Client: An aspartate in a loop of my target, sensory rhodopsin transducer, meets a nanobody through both its side chain and its backbone. I want to understand the site around it.

The target sequence is: MTGKHTWAIPEGYIPEESTGPEPEMESHETVCVLNTTDEDATIELTCYFTDREPVGPYELTVPAERTRHFRFNELEDPEPIPKGEDFASVIESDVPVVCQHTRLDSRQAENALLTTMAHPGE

The starting nanobody is: EVQLVESGGGLVQPGGSLRLSCAASGFTFSDRLMSWVRQAPGKGLEWIGRILSDGDTEYNPSLESLVTISRDNSKNTLYLQMNSLRAEDTATYYCARFLGRLRLRPSEKSYWGQGTTVTVSS

The predicted pose of the binder on its target:
């Protein structure tokens, strides 16, 4: 069985500014989700902050045997994730999935990229 | 079609034990996180706990000493073992495909059984 039901990404930050073509080069944070099961995945994502209450769940879906990429910038319900503030996320899935984190920071034309696998829960 | 059918409820004396079963069909049970929830007469829903596809469990802290959740993936069956029962444990018990414990409300993605009633009484 590939994947886990729970993941954490302890890093998150959406720069307020961007350069380059939109939407591709907009500064963003992304969670990438791989669902290798033969069932659709229902996912709940909760954001944690340094000095305020957690916000969530943000509900996401990944079809069976597919991948989806979700920009944190585009999450709106229950509320948009604030730019210019540190956050972290916890991700829960009703089937096992694999999660990865990616950032594009395009505040300068040279761009900065980072990525890591999310930390799997038990 | 997703179906969840609880059984094993009934009358039990205080201090007694009972094991509830939930027969699942219409989906790949072995991939799914499964939950138990109860509702005492005239009260709201109370989350009991959940079990992951690999058998790991998480419980409501107030019930942790009283309950054990297990699964038999070969039989598509979820179990709830309850011990040292008290009158306050009288409730209808539901098994559910239900992801979050932060929201005890049905969503379009949740499925619930019909429930089985447990009465703890002399």
């Amino acid at each position: 069985m590939t994947g886990k039901h729970t993941w954490a990404i302890p890093e998150g930050y959406i720069p307020e500014e961007s350069t380059g073509p939109e939407p591709e080069m907009e500064s963003h944070e992304t969670v990438c989700v791989l669902n290798t099961t033969d069932e659709d995945a229902t996912i709940e994502l909760t954001c944690y902050f340094t000095d305020r209450e957690p916000v969530g769940p943000y509900e996401l879906t990944v079809p069976a045997e597919r991948t989806r990429h979700f920009r944190f910038n585009e999450l709106e319900d229950p509320e948009p994730i604030p730019k210019g503030e540190d956050f972290a996320s916890v991700i829960e899935s009703d089937v096992p999935v694999v999660c990865q984190h990616t950032r594009l920071d395009s505040r300068q034309a040279e761009n900065a990229l980072l990525t890591t696998m999310a930390h799997p829960g038990e | 079609e997703v179906q969840l059918v609880e059984s094993g409820g009934g009358l039990v004396q205080p201090g007694g034990s009972l094991r509830l079963s939930c027969a699942a069909s219409g989906f790949t049970f072995s991939d799914r996180l499964m939950s138990w929830v109860r509702q005492a007469p005239g009260k709201g829903l109370e989350w009991i706990g959940r079990i992951l596809s690999d058998g790991d469990t998480e419980y409501n802290p107030s019930l942790e000493s009283l309950v054990t959740i297990s699964r038999d993936n070969s039989k598509n069956t979820l179990y709830l073992q309850m011990n040292s029962l008290r009158a306050e444990d009288t409730a209808t018990y539901y098994c559910a495909r239900f992801l979050g414990r932060l929201r005890l409300r049905p969503s379009e993605k949740s499925y619930w059984g019909q429930g089985t009633t447990v009465t703890v009484s002399s």

Consultant: Every structure and binding outcome here is computed, and none is measured. Numbering runs sequentially along each chain, without an antibody scheme. Your aspartate, target Asp94, forms a salt bridge with binder Arg32 and a backbone-to-backbone hydrogen bond with binder Leu33, both in CDR1. CDR2 meets target His5, while CDR3 lies against the target's strands. Each mutant alters the best nanobody so far, which I call the working design.

Client: Binder Leu99, in CDR3, rests against target Ile43, Glu44, Glu92, Ser93 and Asp94. Is Leu99Val tolerated without loss of affinity?

Consultant: No, predicted affinity falls, so leucine stays. The mutant has no reliable placement on the target. Valine is shorter and branches next to the backbone, so it may fill this patch poorly.

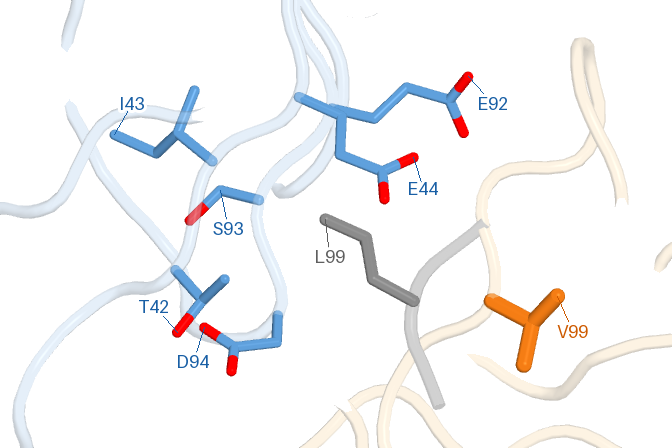
Leu99Val near target Ile43, Glu44, Glu92 and Asp94, with the old side chain gray, the new one orange and target residues blue. Throughout, dashed lines are the polar contacts of just the one model drawn; the text goes by what most predictions agree on, which may be fewer bonds.

Client: Binder Arg32 pairs with target Glu39 and Asp94, touches Val95 and hydrogen-bonds to the Asp40 backbone. Lys109, in CDR3, touches target Thr42. Would Arg32His/Lys109Asn make a stronger or weaker binder?

Consultant: Stronger, by prediction, and it becomes the working design. His32 gives up the salt bridges but hydrogen-bonds to target Glu39 and lies against Asp94 and Val95. Asn109 hydrogen-bonds to target Thr42 and Glu59, and binder Arg105 gains a salt bridge to target Glu44. Compact polar groups may fit better here, though neither mutation can be credited alone.

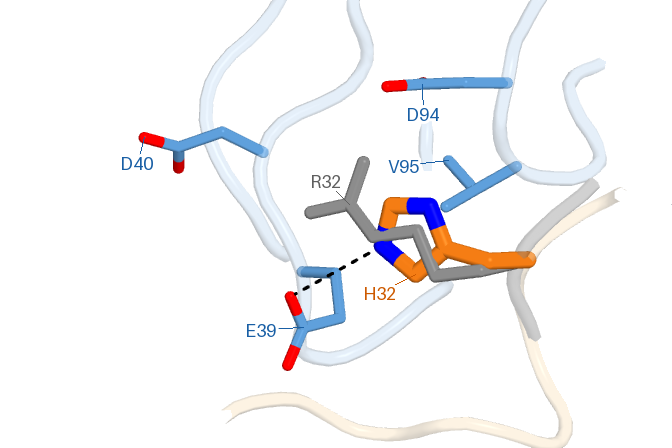
Arg32His beside target Glu39, Asp40, Asp94 and Val95.

Client: Binder Asp31, in CDR1, touches target Thr37 and Val95, close to the like-charged Asp38. Leu99 sits on the strands, and Asn109 bonds to target Thr42 and Glu59. How does Asp31Tyr/Leu99Ile/Asn109Ser compare with the working design?

Consultant: It outperforms it in predicted affinity, and all three mutations carry forward. Tyr31 spreads over target Met1, Thr37, Val95 and Pro96. Ile99 contacts target Thr42, Glu44, Glu92 and Asp94, while Ser109 only grazes Thr42. Trading a repelled charge for a broad ring plausibly helps, but the effects are mixed together.

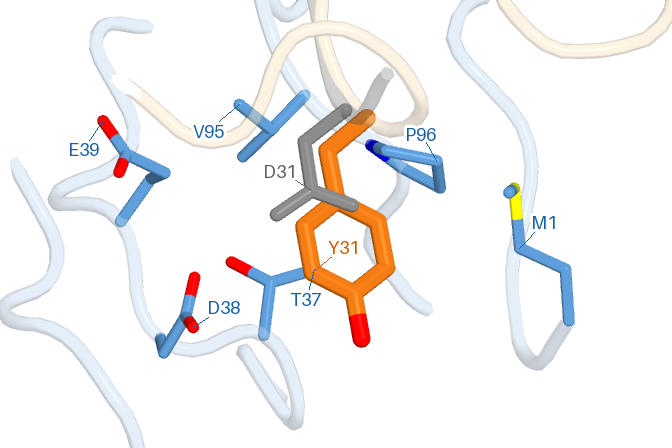
Asp31Tyr among target Met1, Thr37, Asp38, Val95 and Pro96.

Client: Binder Ser53, in CDR2, touches target Met1 and hydrogen-bonds to His5 through both side chain and backbone. Is Ser53Thr tolerated?

Consultant: No, modelled affinity drops sharply, so serine stays. Thr53 still touches target His5 but loses both hydrogen bonds, and the backbone bond from binder Leu33 to target Asp94 also goes. The added methyl probably crowds a tight spot and shifts the neighbouring loop.

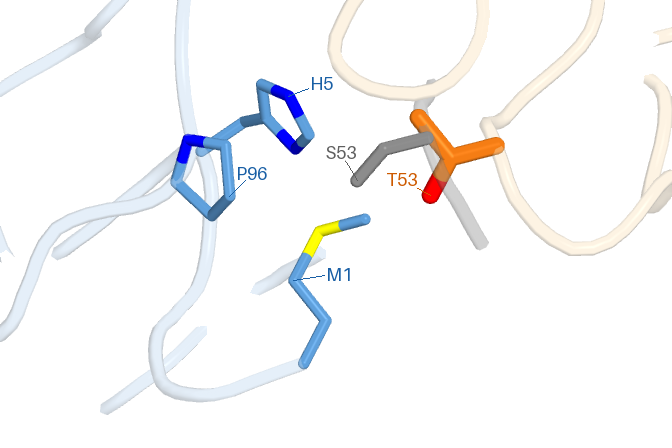
Ser53Thr beside target Met1, His5 and Pro96.

Client: Binder Thr28, in CDR1, hydrogen-bonds to target Asp38 and Glu39, and Leu52, in CDR2, leans on target His5. Would you call Thr28His/Leu52Tyr stronger or weaker?

Consultant: Weaker in the prediction, so neither is kept. His28 loses the side-chain bond to target Glu39. Tyr52 adds contact with target Thr6 and Glu122, but binder Asp54 and Asp56 now lie near that glutamate. Either the lost bond or the repulsion could be responsible.

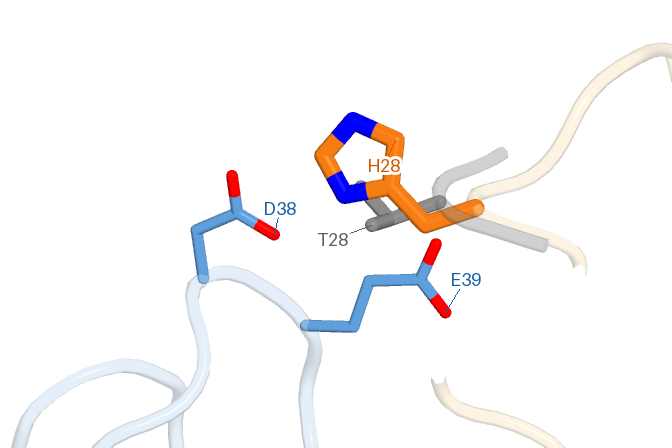
Thr28His beside target Asp38 and Glu39.

Client: Binder Ser109 just brushes target Thr42. How does Ser109Leu compare?

Consultant: Its computed affinity closely matches the working design, which keeps serine. Leu109 finds no lasting partner on the target, so its extra hydrophobic surface presumably goes unused.

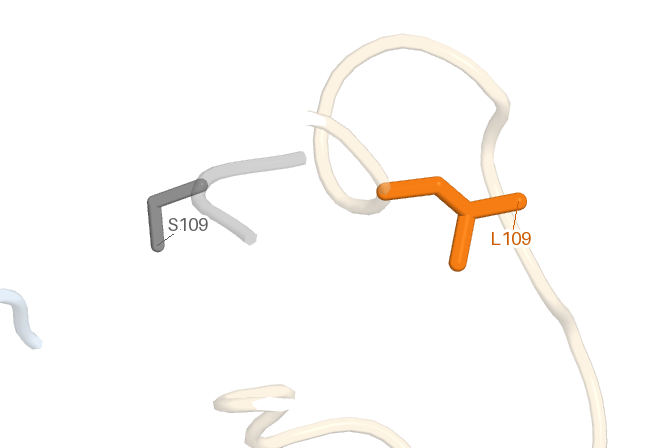
Ser109Leu, with the old binder laid onto the new pose and no target residue near enough to draw.

Client: Binder Tyr31 covers target Met1, Thr37, Val95 and Pro96. Is Tyr31His tolerated without loss?

Consultant: No, predicted affinity declines, and tyrosine stays. His31 retains only target Met1 and Val95, and binder Thr28 loses its bond to target Asp38. The smaller ring seems unable to span the patch.

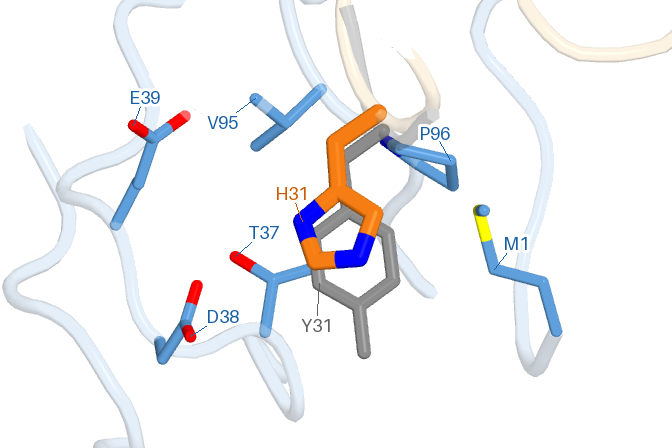
Tyr31His among target Met1, Thr37, Val95 and Pro96.

Client: Binder Ile99 contacts target Thr42, Glu44, Glu92 and Asp94. Would Ile99Leu bind more strongly or more weakly?

Consultant: More strongly, as modelled, and it becomes the working design. Leu99 trades target Thr42 for Ile43 and Ser93, and binder Tyr31 adds contact with target Asp38. The two side chains are isomers, so shape is the likely cause: isoleucine, like valine, branches beside the backbone. The earlier triple mutant probably improves despite its isoleucine.

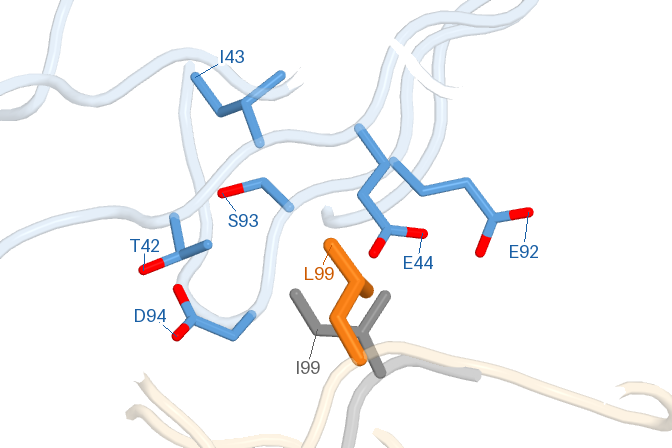
Ile99Leu against target Thr42, Ile43, Glu44, Glu92, Ser93 and Asp94.

Client: Binder Leu33 lies against target Asp94, and their backbones share a hydrogen bond. How does Leu33Pro compare with the working design?

Consultant: It falls far short in predicted affinity and is set aside. No dependable bound arrangement emerges. Proline lacks an amide hydrogen and restricts the backbone, either of which could disrupt that pairing.

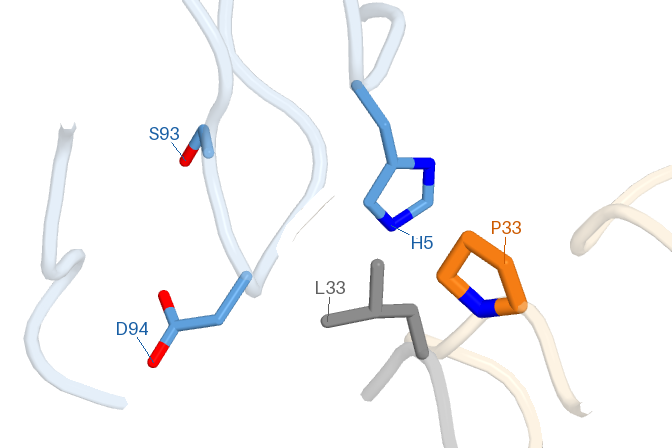
Leu33Pro near target His5, Ser93 and Asp94.

Client: With binder Leu33 on target Asp94 and binder Leu52 on target His5, is Leu33Lys/Leu52Phe tolerated?

Consultant: No, the expected loss of affinity is large, and both leucines stay. Lys33 gains a salt bridge to target Glu92 and a bond to the Ser93 backbone, but loses the Asp94 pairing. Phe52 touches target His5 and Glu122, and other CDR1 contacts rearrange. The new charge pair may come at the cost of displacing that loop, though phenylalanine could share the blame.

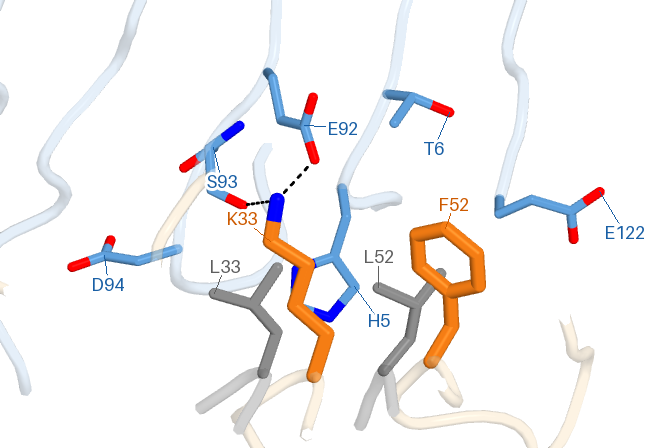
Leu33Lys/Leu52Phe near target His5, Glu92, Ser93, Asp94 and Glu122.

Client: Binder Leu33 holds target Asp94, and Ser109 now rests on target Thr42. Would Leu33Ile/Ser109Lys be stronger or weaker?

Consultant: Much weaker, by prediction, so it is dropped. The mutant cannot be placed with confidence. Since the starting nanobody docks with Lys109, I suspect the isoleucine, although this pair does not isolate it.

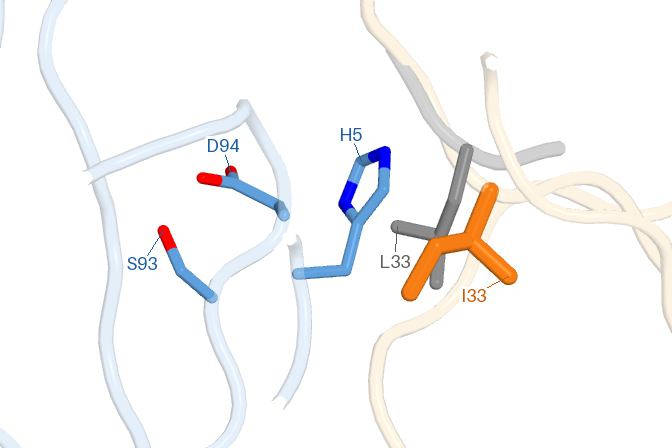
Leu33Ile near target His5, Ser93 and Asp94.

Client: Binder His32 hydrogen-bonds to target Glu39 and touches Val95, while Ser109 meets target Thr42. How does His32Lys/Ser109His compare?

Consultant: Its computed affinity is far below the working design, which stands. Lys32 forms a salt bridge with target Asp94 but loses the Glu39 hydrogen bond, and His109 scarcely reaches target Glu59. Histidine may suit position 32 better than a long cation, but the contacts do not explain so large a drop.

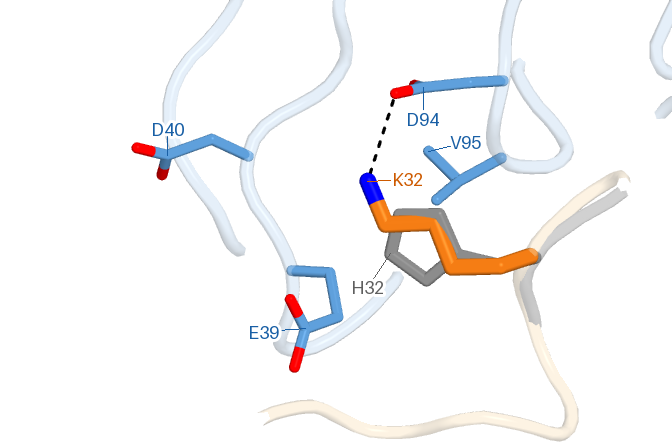
His32Lys beside target Glu39, Asp40, Asp94 and Val95.

Client: Binder His32 and Leu33 together engage target Glu39, Val95 and Asp94. Is His32Arg/Leu33Lys tolerated?

Consultant: No, predicted affinity falls steeply, and neither is adopted. There is no trustworthy pose to inspect. Positive charges look attractive beside this acidic surface, but two long side chains may unsettle the close backbone fit.

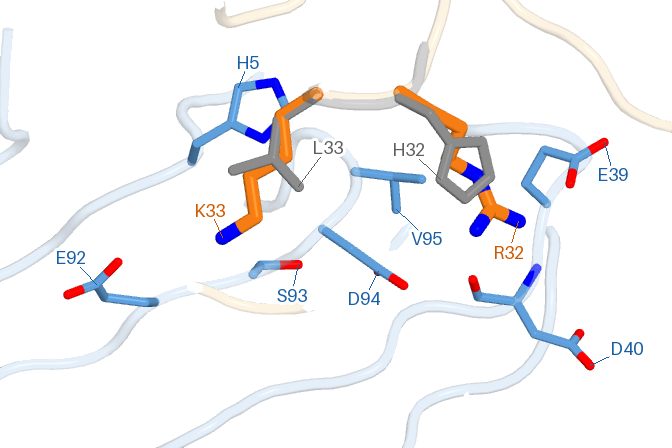
His32Arg/Leu33Lys laid onto the earlier design's pose, near target Glu39, Glu92, Asp94 and Val95.

Client: Binder Arg101, in CDR3, forms a salt bridge with target Glu92. Would Arg101Lys be stronger or weaker?

Consultant: Neither; modelled binding is comparable, and arginine stays. Lys101 hardly reaches target Glu92, and binder Tyr31 loses contact with target Asp38. The bridge appears dispensable, perhaps because binder Arg50 also pairs with that glutamate.

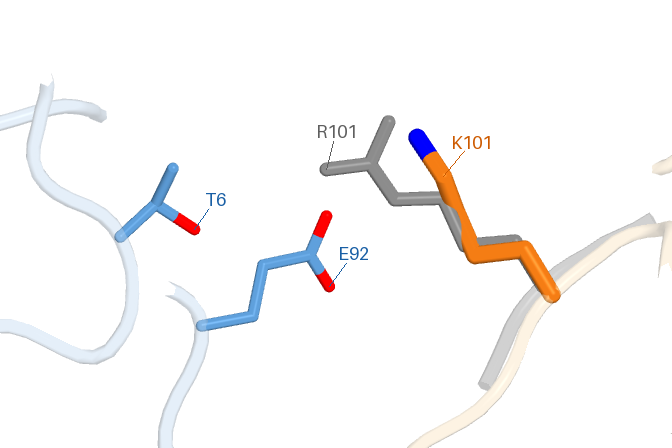
Arg101Lys near target Thr6 and Glu92.

Client: Binder Arg50 makes that pair from CDR2, and Leu99 covers the target strands around Ile43 and Ser93. How does Arg50Asn/Leu99Arg compare?

Consultant: It trails far behind in predicted affinity and is not kept. No convincing complex emerges. Removing a salt bridge and putting a long, charged group where leucine fits could each hurt, and I cannot separate them.

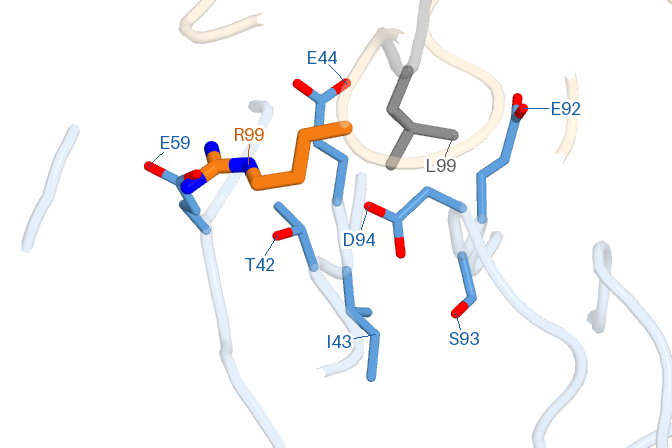
Leu99Arg laid onto the earlier design's pose, near target Ile43, Glu44, Glu92 and Asp94.

Client: Binder Leu33 pairs with target Asp94, while Ser107, in CDR3, only skims target Glu59. Is Leu33Val/Ser107Asp tolerated?

Consultant: No, expected affinity is much lower, so the working design stands. The mutant's placement is uncertain. Valine's early branch might disturb the backbone pairing, or the new aspartate might repel target Glu59.

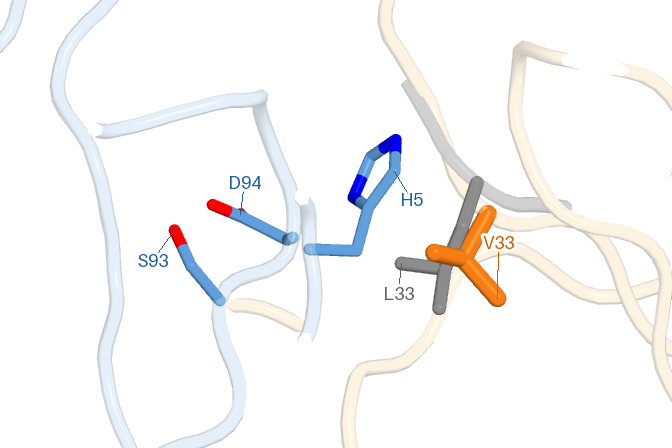
Leu33Val near target His5, Ser93 and Asp94.

Client: Binder Tyr31 lies across target Met1, Thr37, Asp38, Val95 and Pro96. Would you call Tyr31Phe stronger or weaker?

Consultant: Far weaker in the prediction, so tyrosine stays. The mutant has no reliable pose, although only a hydroxyl is removed. The contacts do not explain this, since they show no hydrogen bond from that group. Polarity may matter, as aspartate and histidine here both allow a defined pose.

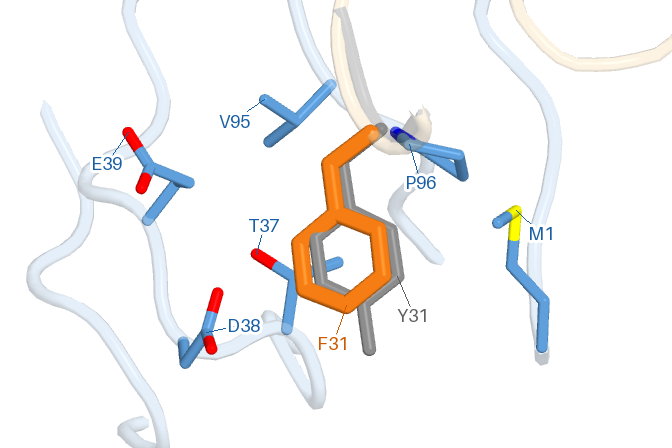
Tyr31Phe laid onto the earlier design's pose, near target Met1, Thr37, Asp38, Val95 and Pro96.

Client: Which design comes out best overall?

Consultant: The one that differs from the start by Asp31Tyr/Arg32His/Lys109Ser, with leucine back at position 99. Its predicted binding is far better than the starting nanobody's, though confidence in the modelled interface is moderate.

Its sequence is: EVQLVESGGGLVQPGGSLRLSCAASGFTFSYHLMSWVRQAPGKGLEWIGRILSDGDTEYNPSLESLVTISRDNSKNTLYLQMNSLRAEDTATYYCARFLGRLRLRPSESSYWGQGTTVTVSS

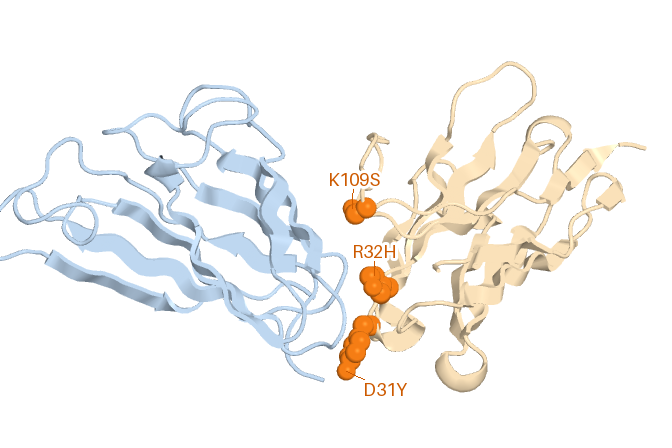
The whole final complex, with the target pale blue, the binder pale orange and side chains that differ from the start as orange spheres.

Client: What does this target want from a binder?

Consultant: The predictions favor a closely fitted CDR1. That means tyrosine at 31, large and polar-tipped, over target Met1, Thr37, Val95 and Pro96, with Thr28 and His32 hydrogen-bonding to the target's acidic loop around Glu39. Leu33 should keep its backbone paired with target Asp94. Every mutant replacing it fares far worse, though only proline is examined alone.

In CDR2, they favor a small serine at 53 bonding to target His5, and the best design retains Leu52 beside it and Arg50 against target Glu92. In CDR3, they prefer leucine at 99 across the strands, while 101 accepts lysine and 109 accepts leucine with little change.

They argue against branching next to the backbone at 53 or 99, proline at 33, and trimming the tyrosine at 31. Acidic as the site is, they give no support to adding positive charge at 32, 33 or 99, where shape and hydrogen bonding appear to matter more.